# Swapping residues in a minibinder against a FeoA-like protein

The starting design is a 71-residue minibinder that rests a helix and a short strand against a ferrous iron transporter FeoA-like domain-containing protein from Chloroflexota.

Target sequence: MPKFTLDKMVPGESGRIIRVHGRGPVRRRLVDMGLTHGAVIEMVKTSPLGDPVEYRLRGYHLSLRKTEARTIEVELLNGSRPRREWQGHSQSVIPLGRCKTGQKVEIVRTRGGRGFNRRLRALDLRPGTVLWIIQNDFPGPLIISNSEGERLVLGKGMARHILVKPCRE

Starting binder: SSEEERRRRREVRELTREIVREIRRQIRRFLRLGGSASEQDFRDLLKIIRIYLNVIYNARVNGVRYRVPFQ

Here is the predicted structure of the unmutated complex.
């Protein structure tokens, strides 16, 4: 299974640094900046050209190119600071795009405008819908199945706006 | 029945069209990296394309039904 690296995080996500791979002065510089085991880093935004990417590391901002970020192995933090205005309920609600292959989940809510939510409903992706995660390899689209065996191929951008909870069995 | 087979063929053609559109989008995203593109960026692109091609294969060979959302 490929490791999850910092360059795969999207805006608003936080991760805990596992290690910085590689050798030499680039690695030393990244470690000296505080990118060490256990440090928490947040993805803030991408520059207009897509590179470098801005991150927040405990009280300060730093910019990393994707080539640098991909050397940094991270573990995504479950429960990254959720938005307060969302109606609170289950503590286990996570974005669909972060579910693991083999999981059975139920959609709790979706976020987005009327047009986006209309598209989700047309795909039968509404609160209460039960889904199975067929494949969620990184990088790549998410593949899910409904109860009738029809599969959907979702981009991670769409999947991050679909919030789910685990189902029993 | 021949009606069922024609419907299935239409569904697979439509799926293929959507998958090709998405593959093109991924290739364009990669090309926009220009001189910043790395070996890993290329390998990631190939993994994504393989996933999409496997979707077409499973639909055609194994009869698995798929939808690919627009956008």
């Amino acid at each position: 299974m490929p490791k999850f690296t910092l360059d795969k995080m999207v805006p608003g996500e936080s991760g805990r640094i596992i290690r910085v791979h590689g050798r030499g002065p680039v690695r030393r510089r990244l470690v000296d900046m505080g990118l060490t085991h256990g440090a928490v880093i947040e993805m803030v935004k991408t520059s207009p050209l897509g590179d470098p990417v801005e991150y927040r590391l405990r009280g300060y901002h730093l910019s990393l190119r994707k080539t640098e970020a991909r050397t940094i192995e991270v573990e995504l933090l479950n429960g990254s600071r959720p938005r307060r205005e969302w109606q609170g309920h289950s503590q286990s609600v996570i974005p669909l795009g972060r579910c693991k292959t083999g999981q059975k989940v139920e959609i709790v809510r979706t976020r987005g405008g009327r047009g986006f939510n209309r598209r989700l409903r047309a795909l039968d992706l509404r609160p209460g819908t039960v889904l199975w995660i067929i494949q969620n390899d990184f990088p790549g689209p998410l593949i899910i199945s409904n109860s009738e065996g029809e599969r959907l191929v979702l981009g991670k951008g769409m999947a991050r706006h679909i919030l789910v909870k685990p189902c029993r069995e | 029945s021949s009606e069922e087979e024609r419907r299935r063929r239409r569904e697979v053609r439509e799926l293929t069209r959507e998958i090709v559109r998405e593959i093109r989008r991924q290739i364009r995203r990669f090309l926009r990296l220009g001189g910043s593109a790395s070996e890993q960026d290329f390998r990631d692109l190939l993994k994504i394309i393989r996933i999409y091609l496997n979707v077409i294969y499973n639909a055609r060979v194994n009869g698995v039904r798929y939808r690919v959302p627009f956008q």

On the binder's second helix, Asp44, Ile48, Ile51, Tyr52 and Val55 cover a nonpolar patch formed by target Pro139, Pro141 and Val153. Binder residues 64 to 69 run alongside a target strand, making backbone hydrogen bonds to its Arg151 and Val153. All structures and binding changes here are computed, with none measured in an experiment.

## Step 1: S2T/D44N/V68A

Does S2T/D44N/V68A make the starting design a weaker binder?

Result: Yes, it is predicted to be weaker. Binder Thr2 makes no lasting contact and Asn44 stays against target Pro139, but Ala68 loses the valine's packing with target Val153. The pose shifts and binder Tyr66 loses its hydrogen bond to target Arg151. Shrinking position 68 is a plausible cause, though it is not isolated.

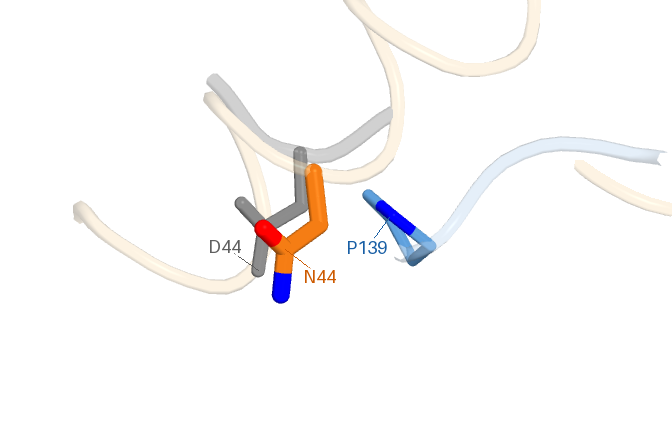
D44N beside target Pro139, with the old binder laid onto the new pose, the old side chain gray, the new one orange and the target blue. The close-ups each come from a single predicted structure, whose polar contacts are dashed; the discussion ignores those that don't recur across predictions.

## Step 2: Q40E/R67Q/V68Y

Would Q40E/R67Q/V68Y hurt the binder's grip?

Result: Yes, predicted binding is far weaker. Binder Gln40 has no steady contact beforehand, whereas Arg67 forms a salt bridge with target Asp124 and Val68 touches target Val153. The variant cannot be placed reliably, so its new contacts are unknown.

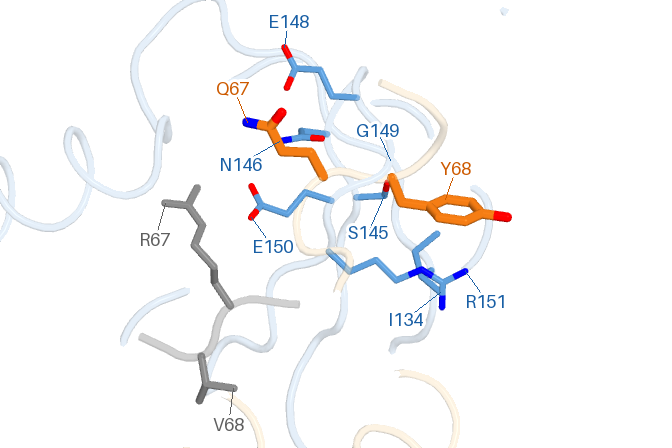
R67Q and V68Y laid onto the earlier pose, near target Gly149, Glu150 and Arg151.

## Step 3: P69L

What does P69L do to affinity?

Result: Predicted affinity rises greatly, making this the best design so far. Binder Pro69 touches only target Leu123. In a shifted pose, leucine also reaches target Leu154 and Met158 and makes backbone hydrogen bonds with Val153 and Gly155. Proline has no backbone NH to donate, so the swap probably extends the strand pairing while filling a hydrophobic site.

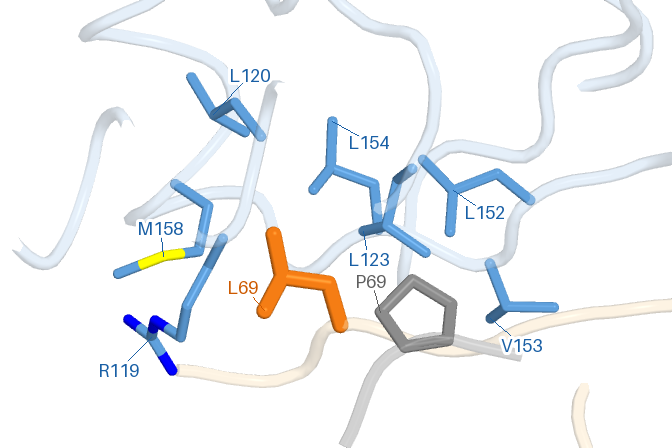
P69L among target Leu123, Val153, Leu154 and Met158.

## Step 4: D44N

Does D44N make the Leu69 design a weaker binder?

Result: No, predicted binding is about the same, and the swap is set aside. Both side chains lie against target Pro139, suggesting that this contact needs no negative charge.

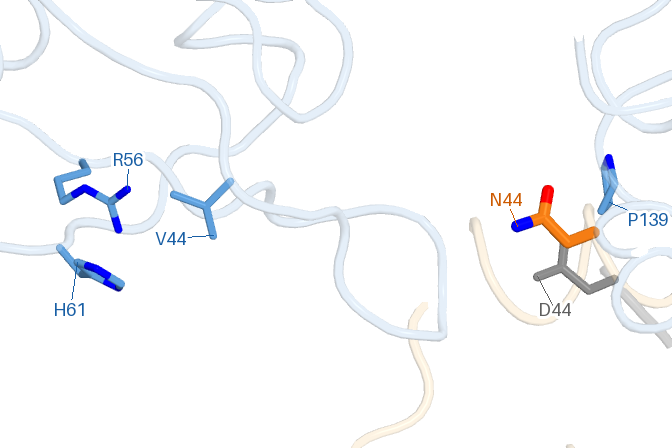
D44N with target Val44, Arg56, His61 and Pro139.

## Step 5: Y66F/R67F/V68Y

Would Y66F/R67F/V68Y loosen the binder's hold?

Result: Yes, modelled binding weakens sharply. The phenylalanines keep the earlier packing but lose the hydrogen bonds from binder Tyr66 to target Arg151 and from binder Arg67 to the backbone of target Ala122. Binder Tyr68 still meets target Val153, but the pose shifts and Leu69 loses its backbone bond to target Gly155. These losses may outweigh the new contacts with target Arg119 and Glu150.

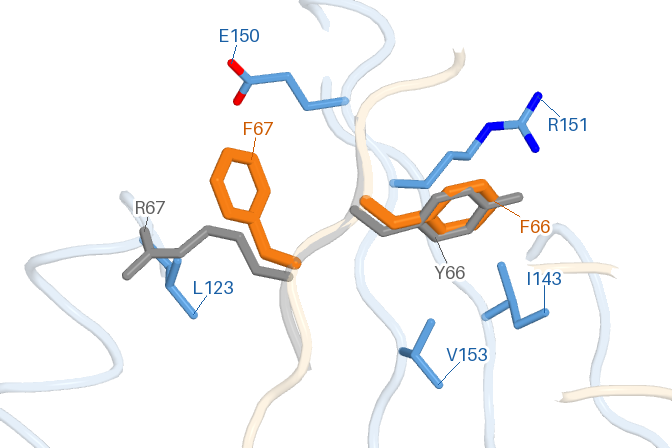
Y66F and R67F near target Leu123, Glu150 and Arg151, with the old binder laid onto the new pose.

## Step 6: D41M

How does D41M affect affinity?

Result: Computed affinity decreases. The pose shifts, but neither aspartate nor methionine steadily touches the target, so the contacts leave the drop unexplained.

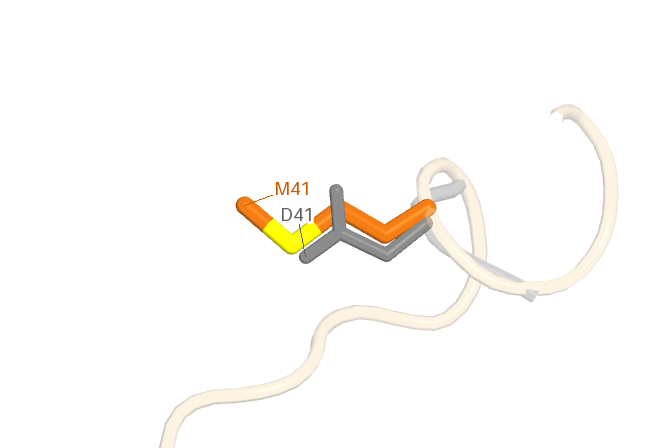
D41M with the old binder laid onto the new pose and no target residue close enough to draw.

## Step 7: I51Y

Does I51Y make this a weaker binder?

Result: Yes, far weaker by prediction. Tyrosine keeps the isoleucine's contact with target Pro141, adds Gln135 and Gly140, and hydrogen-bonds to Asp137. Despite further gains elsewhere, binder Tyr52 leaves target Val153 and binder Tyr66 loses its bond to target Arg151. The larger ring may disturb its neighbours' fit.

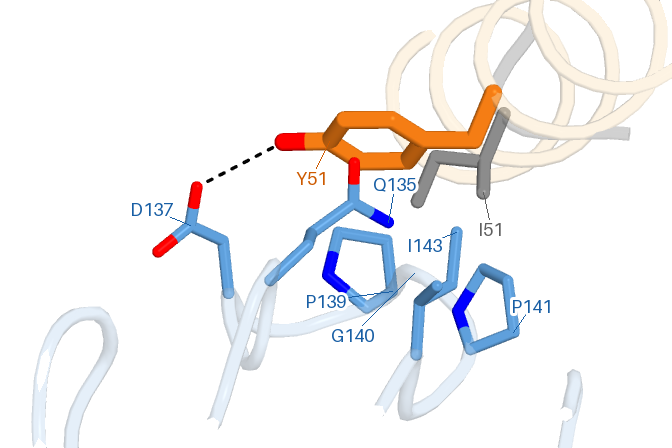
I51Y beside target Gln135, Asp137, Gly140 and Pro141.

## Step 8: D41W/I51M/V68I

Would D41W/I51M/V68I hurt the grip?

Result: Yes, binding is expected to weaken greatly. Binder Trp41 finds no steady partner, Met51 touches target Ile143 as well as Pro141, and Ile68 stays on target Val153. Binder Tyr52 again leaves that valine, and Gln71 loses a backbone hydrogen bond to target Arg119. No single swap can be blamed.

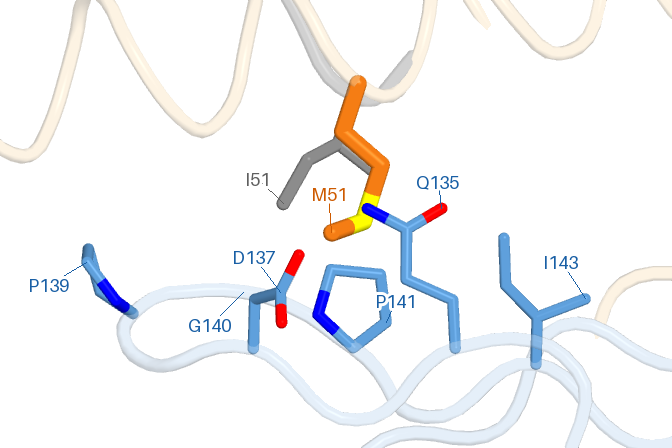
I51M near target Pro141 and Ile143, with the old binder laid onto the new pose.

## Step 9: S36Q/R65T/L69V

What is the effect of S36Q/R65T/L69V on affinity?

Result: Predicted affinity falls steeply. Binder position 36 remains out of contact, while Thr65 and Val69 keep their predecessors' partners. Binder Tyr52, Arg67 and Gln71, however, lose contacts with target Val153, Glu150 and Arg119, respectively. The shorter valine may fill the hydrophobic site less well, though it is not tested alone.

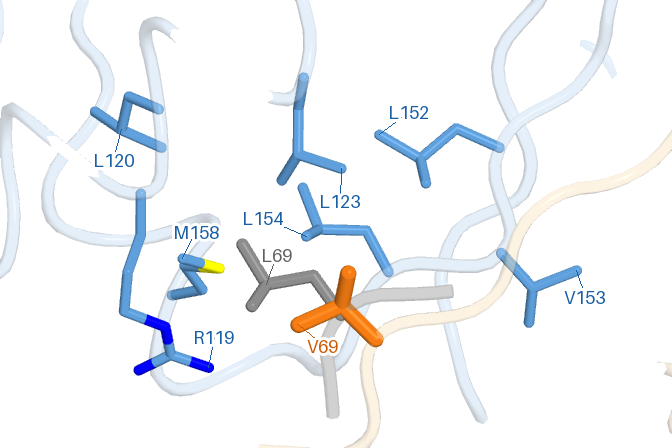
L69V among target Leu123, Leu154 and Met158.

## Step 10: V20I/R29E/D44N

Does V20I/R29E/D44N weaken the binder?

Result: No, it is predicted to bind more strongly, and these swaps join P69L in the best design so far. Binder Ile20 makes no steady contact, but Glu29 newly meets target Pro48, and Asn44 adds a hydrogen bond to the backbone of target Leu49. Binder Gln26, Phe30 and Leu45 also settle against this loop. The broader interface probably explains the gain. Since D44N alone changes little, it appears insufficient without the accompanying swaps.

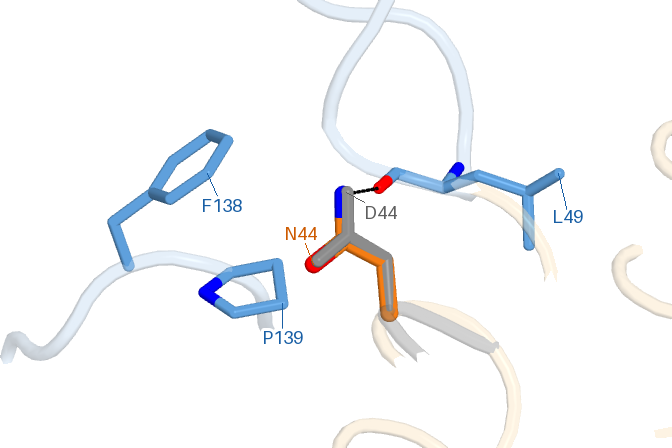
D44N near target Leu49, Phe138 and Pro139, with the old binder laid onto the new pose.

## Step 11: R65Y

Would R65Y hurt this updated design's grip?

Result: Yes, modelled binding weakens. Binder Tyr65 keeps the backbone bond to target Arg151 and leans on target Glu150, while binder Arg67 loses its packing there. The ring may be displacing a more useful contact.

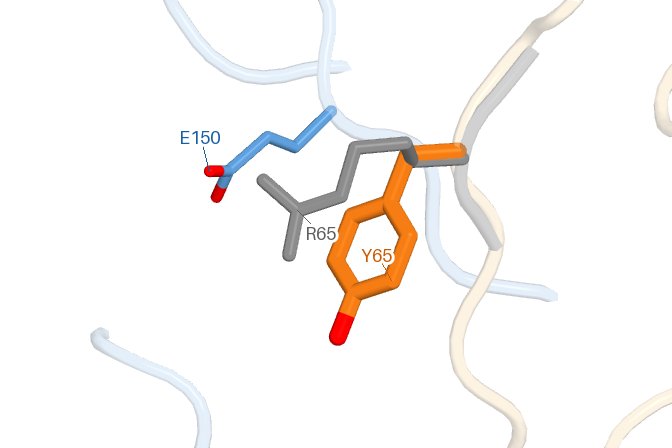
R65Y beside target Glu150.

## Step 12: F30W/K47L/F70Q

How does affinity respond to F30W/K47L/F70Q?

Result: Computed affinity drops a great deal. Binder Leu47 stays on target Pro139 and position 70 still only grazes the target, but Trp30 loses the phenylalanine's contact with target Leu49. Binder Gln26, Asn44 and Leu45 also let go of that loop, which may account for the drop.

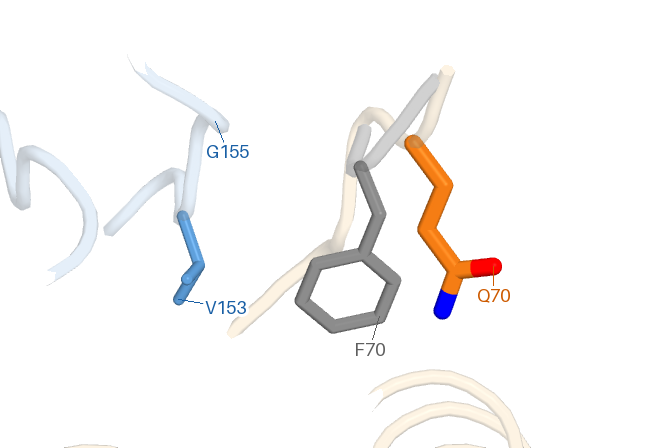
F70Q near target Val153 and Gly155.

## Step 13: L33W/V64K/R65E

Does L33W/V64K/R65E make a weaker binder?

Result: Yes, a much weaker one in the prediction. Binder Trp33 gains packing with target Ser47 and Pro52, and Glu65 retains the backbone pairing. Where binder Val64 rests against target Arg151, however, lysine brings positive charges together. Repulsion is a likely contributor.

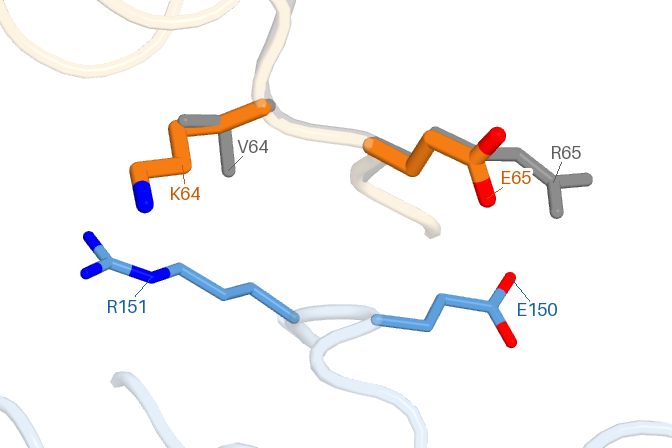
V64K and R65E beside target Glu150 and Arg151.

## Step 14: D41W

Would D41W on its own loosen the grip?

Result: Yes, predicted binding is far weaker. In the best design so far, binder Asp41 forms a salt bridge with the target's Arg65. Tryptophan trades it for packing on target Leu49, Asp51 and Arg65 and a hydrogen bond to the Asp51 backbone, while binder Gln71 loses its bond to target Arg119. The lost charge pair may matter, but D41M also scores worse with no bridge to break, so aspartate may have another role.

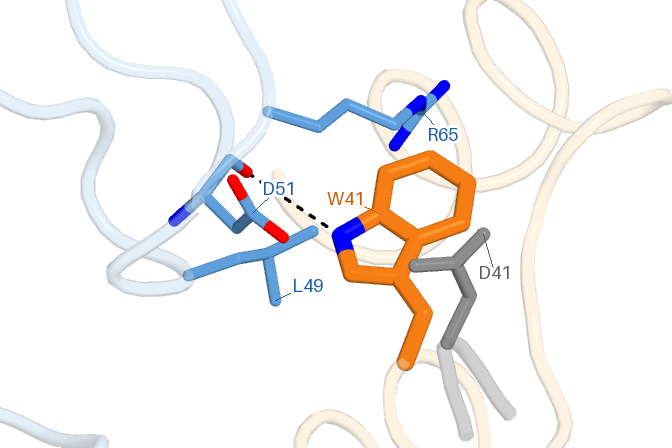
D41W with target Leu49, Asp51 and Arg65.

## Step 15: L33E/L69Q/Q71F

What does L33E/L69Q/Q71F do to affinity?

Result: Modelled affinity decreases. Binder Gln69 keeps the leucine's contacts and adds a hydrogen bond to target Arg119, but puts a polar amide in a hydrophobic site. Binder Phe71 loses the backbone bond to that arginine, Glu33 has no steady partner, and the hold on target Pro48 and Leu49 thins. Any of these could contribute.

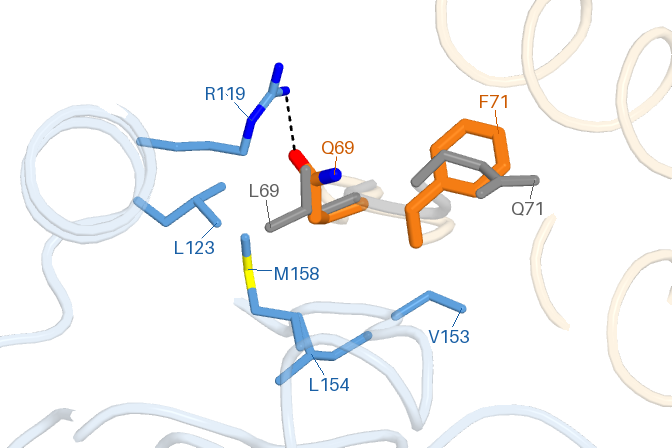
L69Q and Q71F near target Arg119, Leu123 and Met158, with the old binder laid onto the new pose.

## Step 16: D41Q/R67Q/F70V

Does D41Q/R67Q/F70V weaken binding?

Result: Yes, computed binding is weaker. Binder Gln41 touches target Leu49 but forfeits the salt bridge, and Gln67 hydrogen-bonds to target Glu150 in place of the Ala122 backbone. Closer packing of binder Val70 against target Val153 and Gly155 apparently fails to compensate.

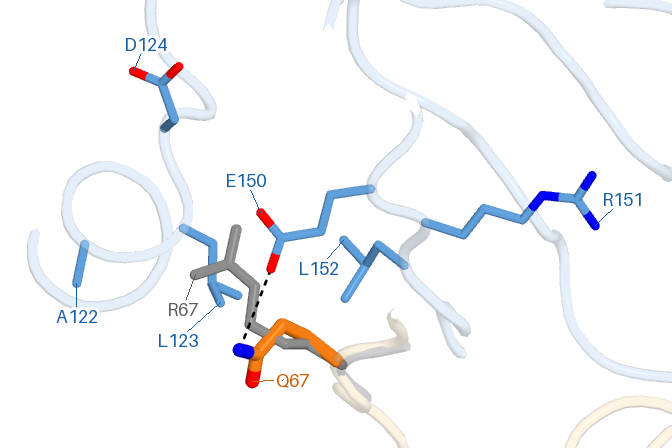
R67Q near target Ala122, Leu123 and Glu150.

## Step 17: E29N/Y52I/R67K

Would E29N/Y52I/R67K hurt the binder's hold?

Result: Yes, it is expected to weaken binding. Binder Asn29 leaves target Pro48, Ile52 only brushes target Pro141, and contacts with target Leu49 fall away. Binder Lys67 stays positive yet loses the bond to target Ala122, hinting that arginine offers more than charge, though the swaps' effects cannot be separated.

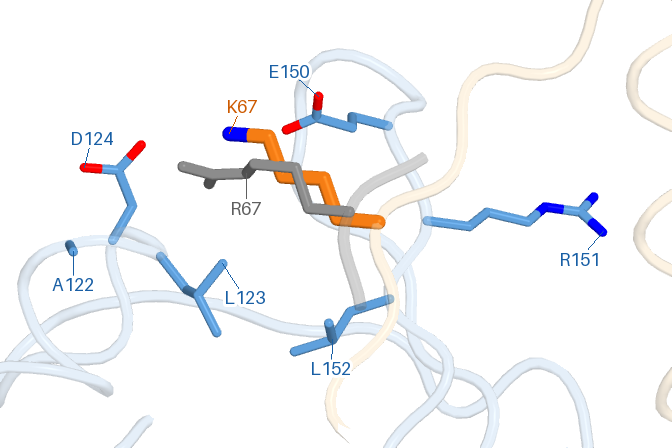
R67K near target Ala122, Leu123 and Glu150.

## Step 18: I27V

What effect does I27V have on affinity?

Result: There is no discernible predicted effect, and the swap is not kept. Neither side chain at this position in the binder's first helix steadily touches the target.

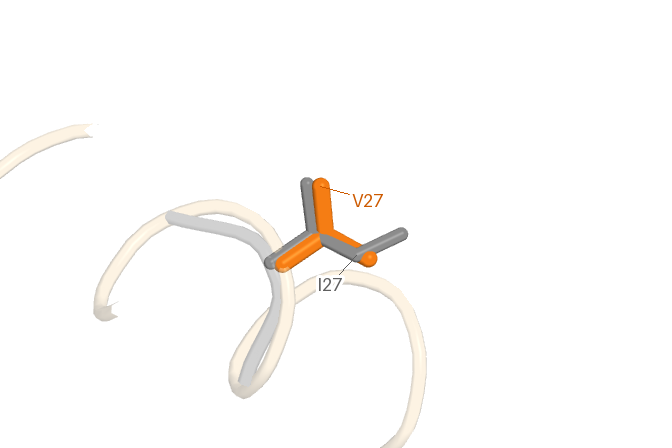
I27V, with no target residue close enough to draw.

## Which design ranks best overall?

The design from step 10 carries V20I/R29E/D44N/P69L. It is predicted to bind far better than the start, and its interface is modelled with confidence.

Final binder: SSEEERRRRREVRELTREIIREIRRQIREFLRLGGSASEQDFRNLLKIIRIYLNVIYNARVNGVRYRVLFQ

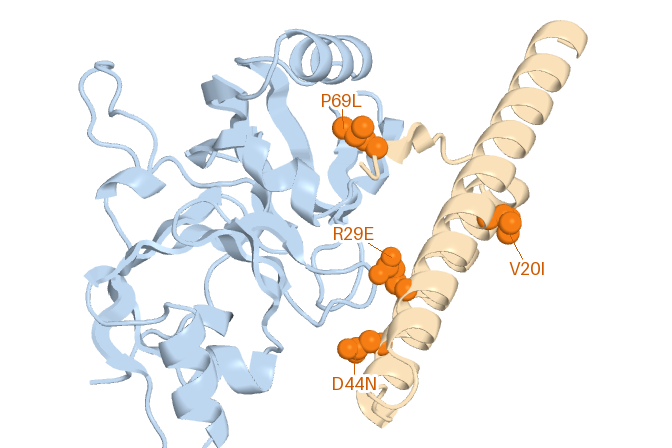
The final complex, with the target pale blue, the binder pale orange and side chains that differ from the start as orange spheres.

## What does this target want from a binder?

The predictions favor a binder strand paired with the target backbone from Arg151 to Gly155. Leucine at binder position 69 has the clearest support, combining backbone hydrogen bonds with packing against target Leu123, Leu154 and Met158. Nearby, they favor valines at binder positions 64 and 68 and hydrogen-bonding Tyr66 and Arg67, although that evidence comes from combined swaps.

On the binder's second helix, the favored design covers target Pro139, Pro141 and Val153 with the largely nonpolar Ile48, Ile51, Tyr52 and Val55. It also holds the target's Pro48 and Leu49 loop through binder Gln26, Glu29, Phe30, Asn44 and Leu45, and pairs binder Asp41 with target Arg65.

The predictions disfavor proline at binder position 69, tyrosine at 51 or 65, large hydrophobic residues at 41, and probably a positive charge at 64. Added contacts alone are a poor guide, since bulkier side chains often gain partners while their neighbours lose them.